The target is a Bet v I/Major latex protein domain-containing protein from Pentapetalae: MGASTFTHEFSSLVAPSRMFKALIIDSRTLLPKLLPQFVKEIILIQGDGEAGSIEQVNFNEASPFKYLKQKIEVLDKDNFVCKYTLIEGDPLGDKLESIAYDVKFEAASNGGCLCKMISNYNTIGDFDVKEEEVKEGKETTIGIYRVVESYLLENPQVYA

The starting design is an 89-residue minibinder: MTLDEAINALKELIVRLKREGYMSDSLRRDFEEVKREIDELIKDDDSEEAKRFKRAFSAFLEDPTPENFVKLLAALFLFFLAIMRERRR

In silico complex, binder last:
């Protein structure tokens, strides 16, 4: 059993509260709207949307994945922090037990935000996590964030 | 043929491959035709997403393993995210 930790930062001119609301709080509504070609739906299968809840993302047929399930571990609306764990689904394959994510949206001096993302890949055995596999997952997350950012820049009143 | 039409054609071939479960000669020819069309449509796109997508598509056609298929799907997804971002600016 092993663990591999990866980090990335993403800066934006969009305020942290707006990014947090879009990507974390309202993602079940917003992501299927903005990315219908990939995200078919995100449904709450356990809980009420707070910490302890489990969400299921169902992907469209052309996606590399069919579904994933993630558990919300921490949802800190005051500090714009979300910790969640991918506990089941195609992204885990047969070598990963889970992927834990820690996302924080901090205020930047220019009125925008600095998003800090930490991922921790927990393997079932002594398998190495391939850099290519981590790179694609990281780039996918950033790509989704950039689409949402563009939407918020085009629509300054949303989550204002 | 527009890029949107070519990407949709590729998506249809992806679905067809998933349903059939193997790369038939007819399906390979269809993939090769769509790749030629997409390569022409994006020949001037120097983005990393476009480059990675072209490489993944070539690798898949050269050796259509499940691993290379998944890499193609991931590269297509990332390329499409980049397209969607540009259209929303």
């Amino acid at each position: 059993m092993g663990a591999s930790t990866f980090t990335h930062e993403f800066s934006s001119l969009v305020a942290p509260s707006r990014m947090f609301k879009a990507l974390i709080i309202d993602s079940r509504t917003l992501l299927p709207k903005l990315l219908p070609q990939f995200v078919k739906e995100i449904i709450l299968i356990q809980g009420d949307g707070e910490a302890g809840s489990i969400e299921q993302v169902n992907f469209n047929e052309a996606s590399p994945f069919k579904y994933l399930k993630q558990k919300i571990e921490v949802l800190d609306k005051d500090n714009f922090v979300c910790k969640y764990t991918l506990i089941e689904g195609d992204p885990l394959g047969d070598k990963l037990e889970s992927i834990a994510y820690d996302v924080k949206f901090e205020a930047a001096s220019n009125g925008g935000c600095l998003c800090k993302m930490i991922s921790n890949y927990n393997t079932i055995g002594d398998f190495d996590v391939k850099e290519e596999e981590v790179k694609e997952g990281k780039e996918t997350t950033i790509g989704i964030y950039r689409v949402v950012e563009s939407y918020l820049l085009e629509n300054p009143q949303v989550y204002a | 043929m527009t890029l949107d039409e070519a990407i949709n054609a590729l998506k249809e071939l992806i679905v067809r491959l998933k349903r059939e479960g193997y790369m038939s000669d007819s399906l390979r020819r269809d993939f090769e035709e769509v790749k030629r069309e997409i390569d022409e449509l994006i020949k001037d796109d120097d983005s990393e997403e476009a480059k990675r997508f072209k490489r993944a598509f070539s690798a898949f056609l050269e050796d259509p393993t499940p691993e290379n298929f998944v890499k193609l799907l991931a590269a297509l997804f990332l390329f499409f995210l980049a397209i969607m971002r540009e259209r929303r600016r």

The site on the target combines loop residues (L35, Q37, F38 and E61 through F65) with helical ones (L34 and a stretch from K135 to E154). It offers nonpolar side chains such as L35, F38, P64, I144 and V147 alongside charged ones such as E61, E139, R146 and E154. All structures and outcomes here come from computational assessment of the interface, not from experiment.

The starting design has no reliably modelled placement on the target. What does L73F, in the binder's helix 4, do?

Prediction: L73F ranks far better and becomes the running best. The new ring settles against target F38, A62, S63 and P64. A broad, flat side chain probably anchors the binder by bridging these two loops.

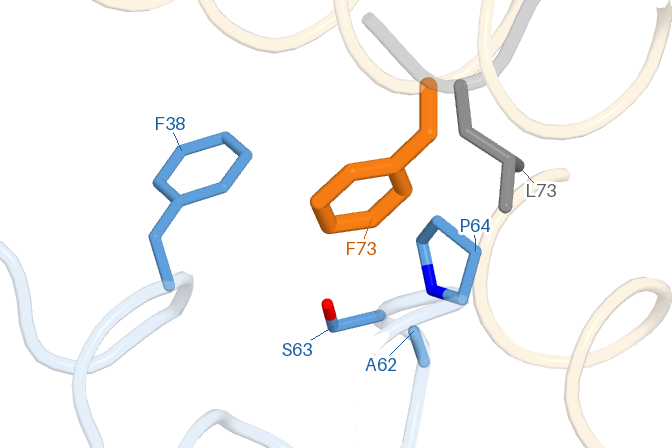
L73F beside target F38, A62, S63 and P64, with the old side chain gray, the new one orange and target residues blue. These views use one predicted model apiece and draw its polar contacts as dashes; the discussion ignores those that don't recur across predictions.

How does V15A/L81F, which shrinks a side chain in helix 1 and enlarges one in helix 4, compare?

Prediction: The pair ranks worse and is dropped. Binder V15 touches target E61 and A62, whereas alanine makes no lasting contact. At position 81, phenylalanine keeps target G143 and V147 but trades L35 for R146. Either mutation could be responsible.

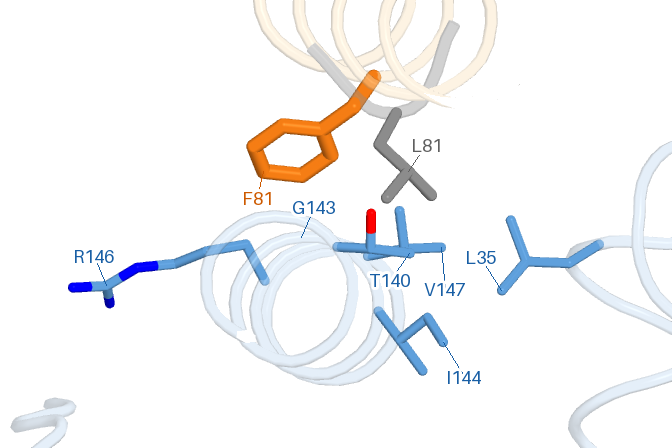
L81F with target L35, G143, R146 and V147.

What happens with R85Y, near the end of helix 4?

Prediction: This candidate ranks better, so R85Y is carried forward. The arginine lies against target R146 and V147, the tyrosine against R146 alone, and binder L81 also loses V147. Those losses do not explain a gain, but removing a positive charge beside R146 may relieve repulsion.

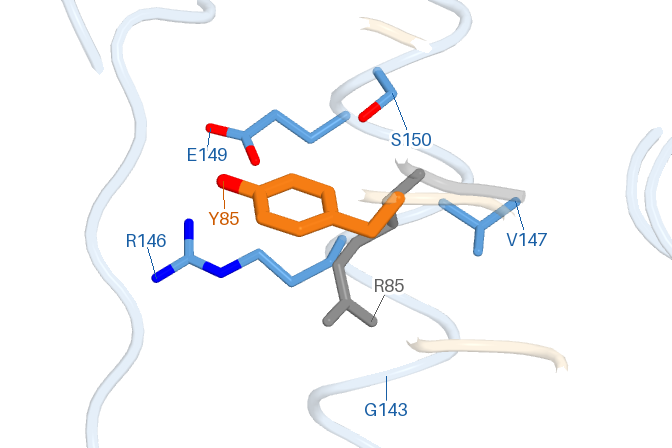
R85Y with target R146, V147 and their neighbors.

With Y85 in place, what comes of restoring leucine through F73L?

Prediction: F73L ranks far worse than the running best. Leucine keeps target P64 but gives up F38, A62 and S63. Binder I14 also loses target A62, and binder F69 and V70 lose P64, suggesting that the ring helps seat its neighbors on this loop.

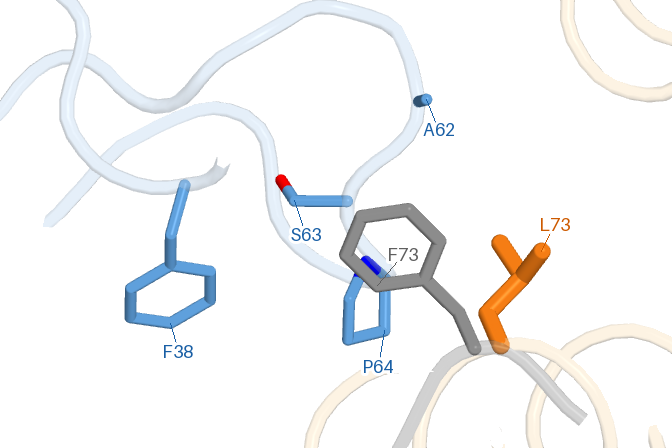
F73L with target F38, A62, S63 and P64.

F80H puts a smaller, more polar ring on helix 4. How does it fare?

Prediction: It ranks worse, and F80 stays. Phenylalanine meets target Q37 and F38, while histidine reaches only Q37. Binder L81 also loses target I144, and binder R88 loses its salt bridge to E154. Nonpolar contact between F80 and the ring of F38 may help steady this end of the helix.

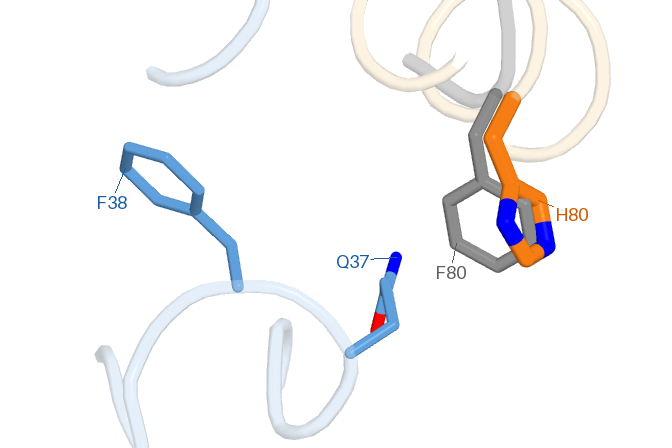
F80H with target Q37 and F38.

What does V15A do on its own?

Prediction: Alone, V15A ranks worse and is set aside. Valine's contacts with target E61 and A62 disappear, probably because alanine's lone methyl group is too short to reach the loop from helix 1.

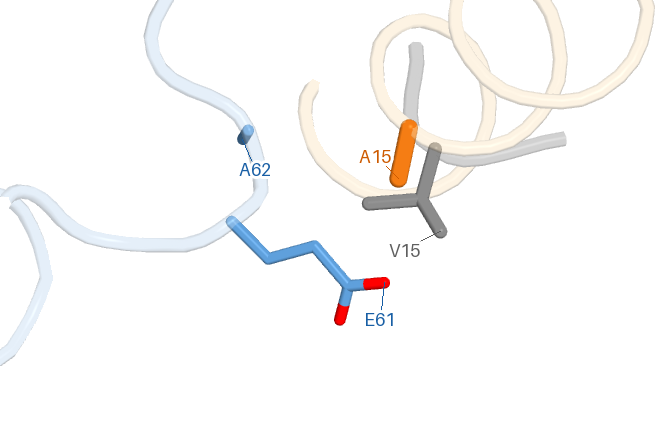
V15A with target E61 and A62.

Where does M84F, an aromatic replacement in helix 4, fall?

Prediction: M84F ranks worse than the running best. Methionine spans target L35 and V147, but phenylalanine touches only V147. A slender, flexible chain seems able to bend toward both where a rigid ring cannot.

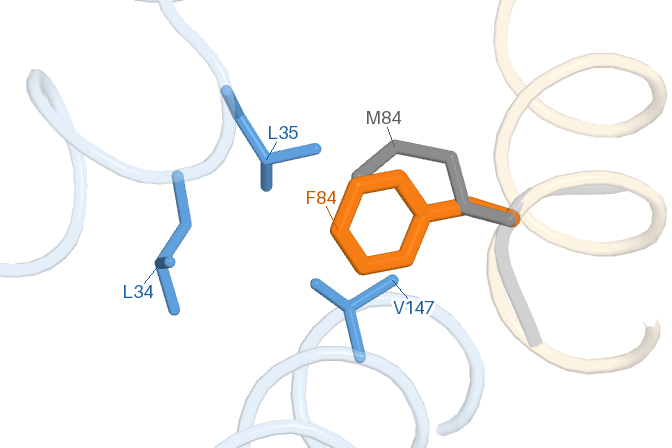
M84F with target L34, L35 and V147.

And what of L81F as a single mutation?

Prediction: The candidate ranks worse, leaving L81 in place. Leucine fits against target L35, G143 and I144, whereas phenylalanine meets V147 instead. Binder L78, M84 and Y85 lose target T140, L35 and R146, respectively. Glycine lets a neighboring helix approach closely, and the ring may be too bulky for that fit over G143.

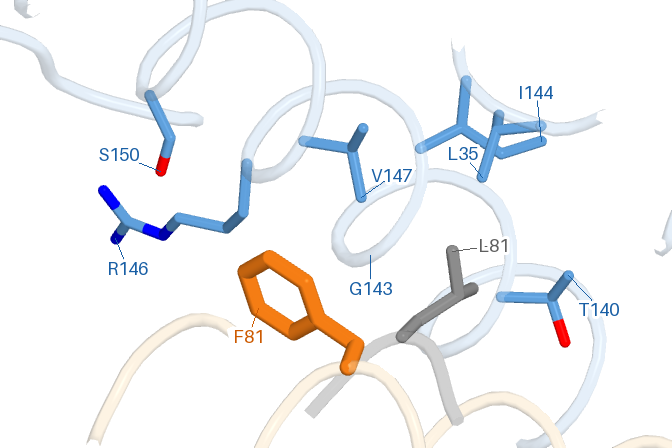
L81F with target L35, T140, G143, I144, R146 and V147.

What follows when F73N introduces a small polar amide?

Prediction: F73N ranks far worse and is discarded. Where phenylalanine rests on target F38, A62, S63 and P64, the asparagine variant cannot be placed with confidence, so its contacts are unknown. The amide presumably lacks the surface to bridge the loops.

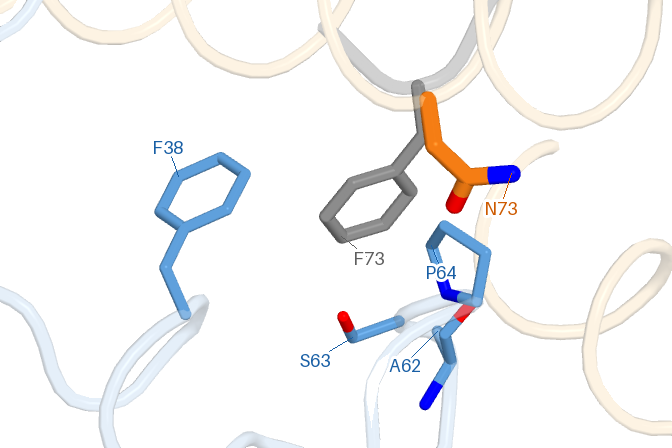
F73N laid onto the earlier design's pose, with target F38, A62, S63 and P64.

How does M84Y, a ring bearing a hydroxyl, compare with the running best?

Prediction: Tyrosine ranks worse, so methionine remains. Like phenylalanine, it keeps target V147 and misses L35. Binder F80 picks up L35, but binder L81 loses target I144. The hydroxyl apparently does not make up for the ring's shape.

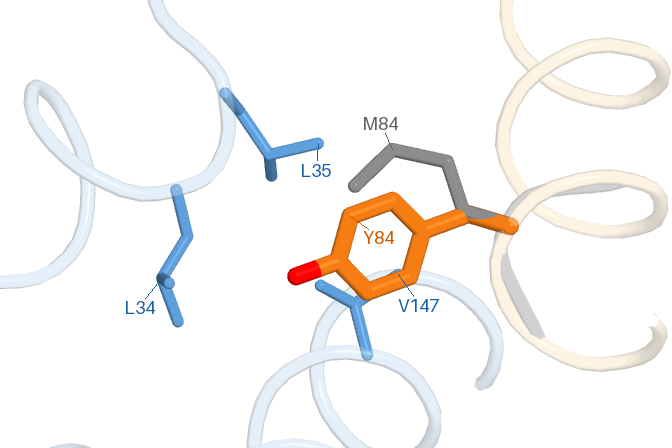
M84Y with target L34, L35 and V147.

I14F/F73H changes helices 1 and 4 together. What is the result?

Prediction: I14F/F73H ranks better and becomes the running best. F14 touches target A62, as isoleucine does, while H73 keeps F38, S63 and P64 but releases A62. Binder K18 gains target S63, and binder F77 gains L35. Histidine plausibly preserves the flat ring that suits position 73, though neither mutation can be credited separately.

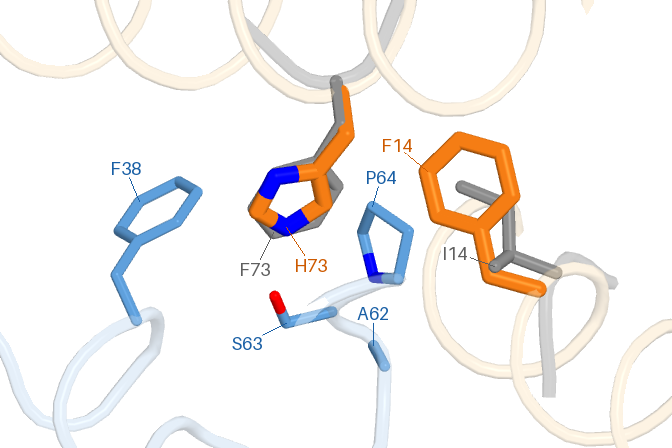
I14F/F73H with target F38, A62, S63 and P64.

What does H73T do to this new running best?

Prediction: With threonine the design ranks far worse, and H73 is kept. Contact with target F38 and S63 vanishes, leaving P64. Binder F77 and L81 both lose target L35, and binder K11 loses its hydrogen bond to the Q37 backbone. Together with leucine and asparagine, this points to a need for an aromatic ring more than for hydrophobicity alone.

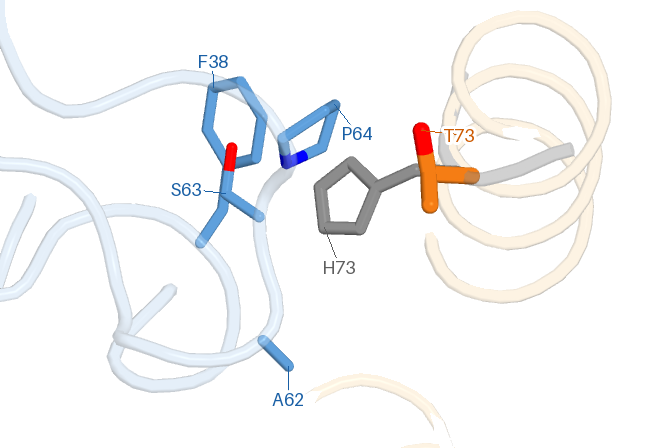
H73T with target F38, A62, S63 and P64.

How does F80S, which swaps a ring for a short hydroxyl side chain, turn out?

Prediction: F80S ranks worse and is not retained. Serine still touches target F38 but no longer Q37. Binder K11 also parts from Q37, hydrogen bond included, and binder L81 loses target L35. Since histidine misses F38 and serine misses Q37, phenylalanine's advantage may lie in covering both.

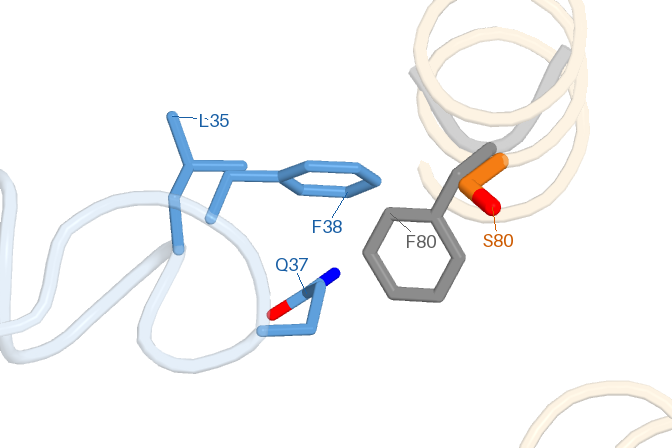
F80S with target L35, Q37 and F38.

What is the effect of M84W, with its large double ring?

Prediction: This candidate ranks worse, so the running best stands. Tryptophan keeps target V147 and reaches S150, but gives up L35. Binder K11 loses its hydrogen bond and packing with target Q37, and binder L78 loses T140. Every ring tried here forfeits L35, which suggests that shape matters more than bulk.

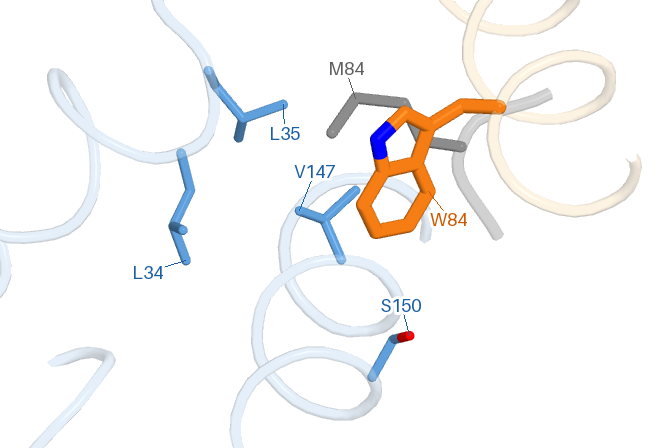
M84W with target L34, L35, V147 and S150.

V70S/L81K makes two positions in helix 4 polar. Where does it rank?

Prediction: It ranks worse, and neither mutation is kept. Valine sits against target P64 and F65, while serine only grazes them and E136. K81 keeps target G143 but exchanges L35 and I144 for V147. Binder F77 gains target G143, and binder Y85 gains V147 and a hydrogen bond to the L34 backbone. However, binder K11 loses its hydrogen bond to target Q37, and binder L78 and M84 lose T140 and L35, respectively. Polar groups probably suit these nonpolar patches poorly, though the two effects cannot be separated.

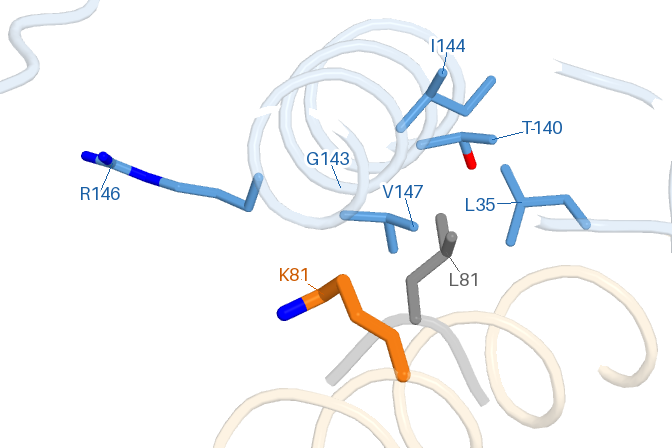
L81K with target L35, G143, I144 and V147.

What happens when K11L replaces a charged side chain in helix 1 with a nonpolar one?

Prediction: K11L ranks better and joins the running best. Leucine cannot make lysine's hydrogen bond to the target Q37 backbone, yet it still rests against Q37 and A62, and binder F80 gains target L35. Nonpolar packing may be worth more here than a hydrogen bond for which water competes.

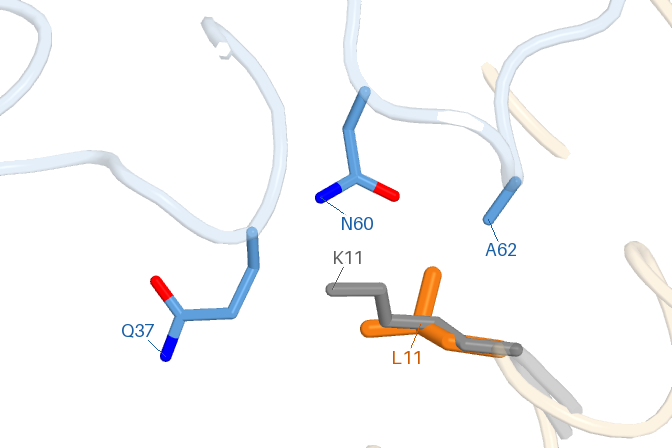
K11L with target Q37, N60 and A62.

How does F14N/A74L, an amide in helix 1 and a longer side chain in helix 4, compare?

Prediction: The pair ranks about the same, and the running best is unchanged. N14 keeps the contact with target A62 and adds a hydrogen bond to its backbone. L74 presses against target E136, which alanine only brushes. Binder L76 gains target F38, while binder F77 loses T140. The changes may cancel, or each may matter little.

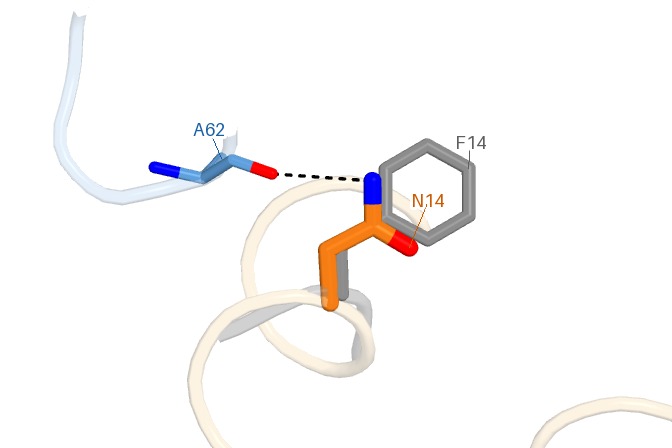
F14N with target A62.

The best design overall carries K11L/I14F/L73H/R85Y, ranks far better than the start and has a confidently predicted interface: MTLDEAINALLELFVRLKREGYMSDSLRRDFEEVKREIDELIKDDDSEEAKRFKRAFSAFLEDPTPENFVKLHAALFLFFLAIMYERRR

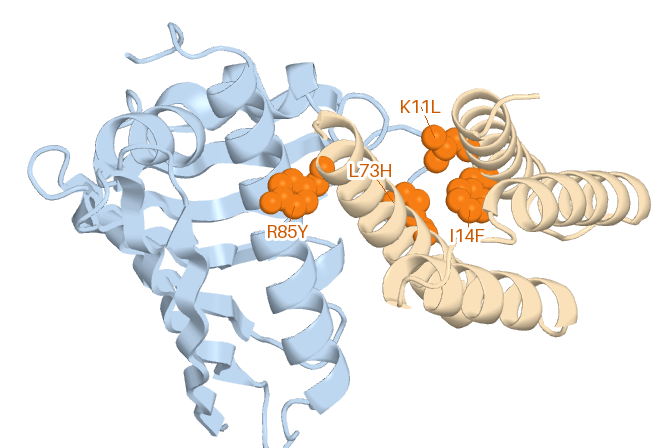
The final complex, with the target pale blue, the binder pale orange and side chains that differ from the start as orange spheres.

The predictions favor a binder with an aromatic ring at position 73, histidine or phenylalanine, against target F38, S63 and P64. Along the rest of helix 4 they favor a largely nonpolar face: F77 and F80 on target L35 and F38, leucine at 81 over G143 and I144, and flexible methionine at 84 between L35 and V147. Binder F69 and V70 cover target P64, and tyrosine is preferred to arginine at 85, beside target R146.

In helix 1, the favored residues are leucine at 11, against target Q37 and A62, and valine at 15, against E61 and A62, while position 14 appears more tolerant. Around this core, binder K18 hydrogen-bonds to the backbone of target E61 and S63. Binder R19, R52 and R88 form modelled salt bridges with target E61, E139 and E154, although no candidate mutates them and R52 also lies near the like charge of target K135.

The predictions count most heavily against losing the ring at 73. They also disfavor rings at 81 or 84, smaller polar residues at 80, alanine at 15, and serine at 70 combined with lysine at 81.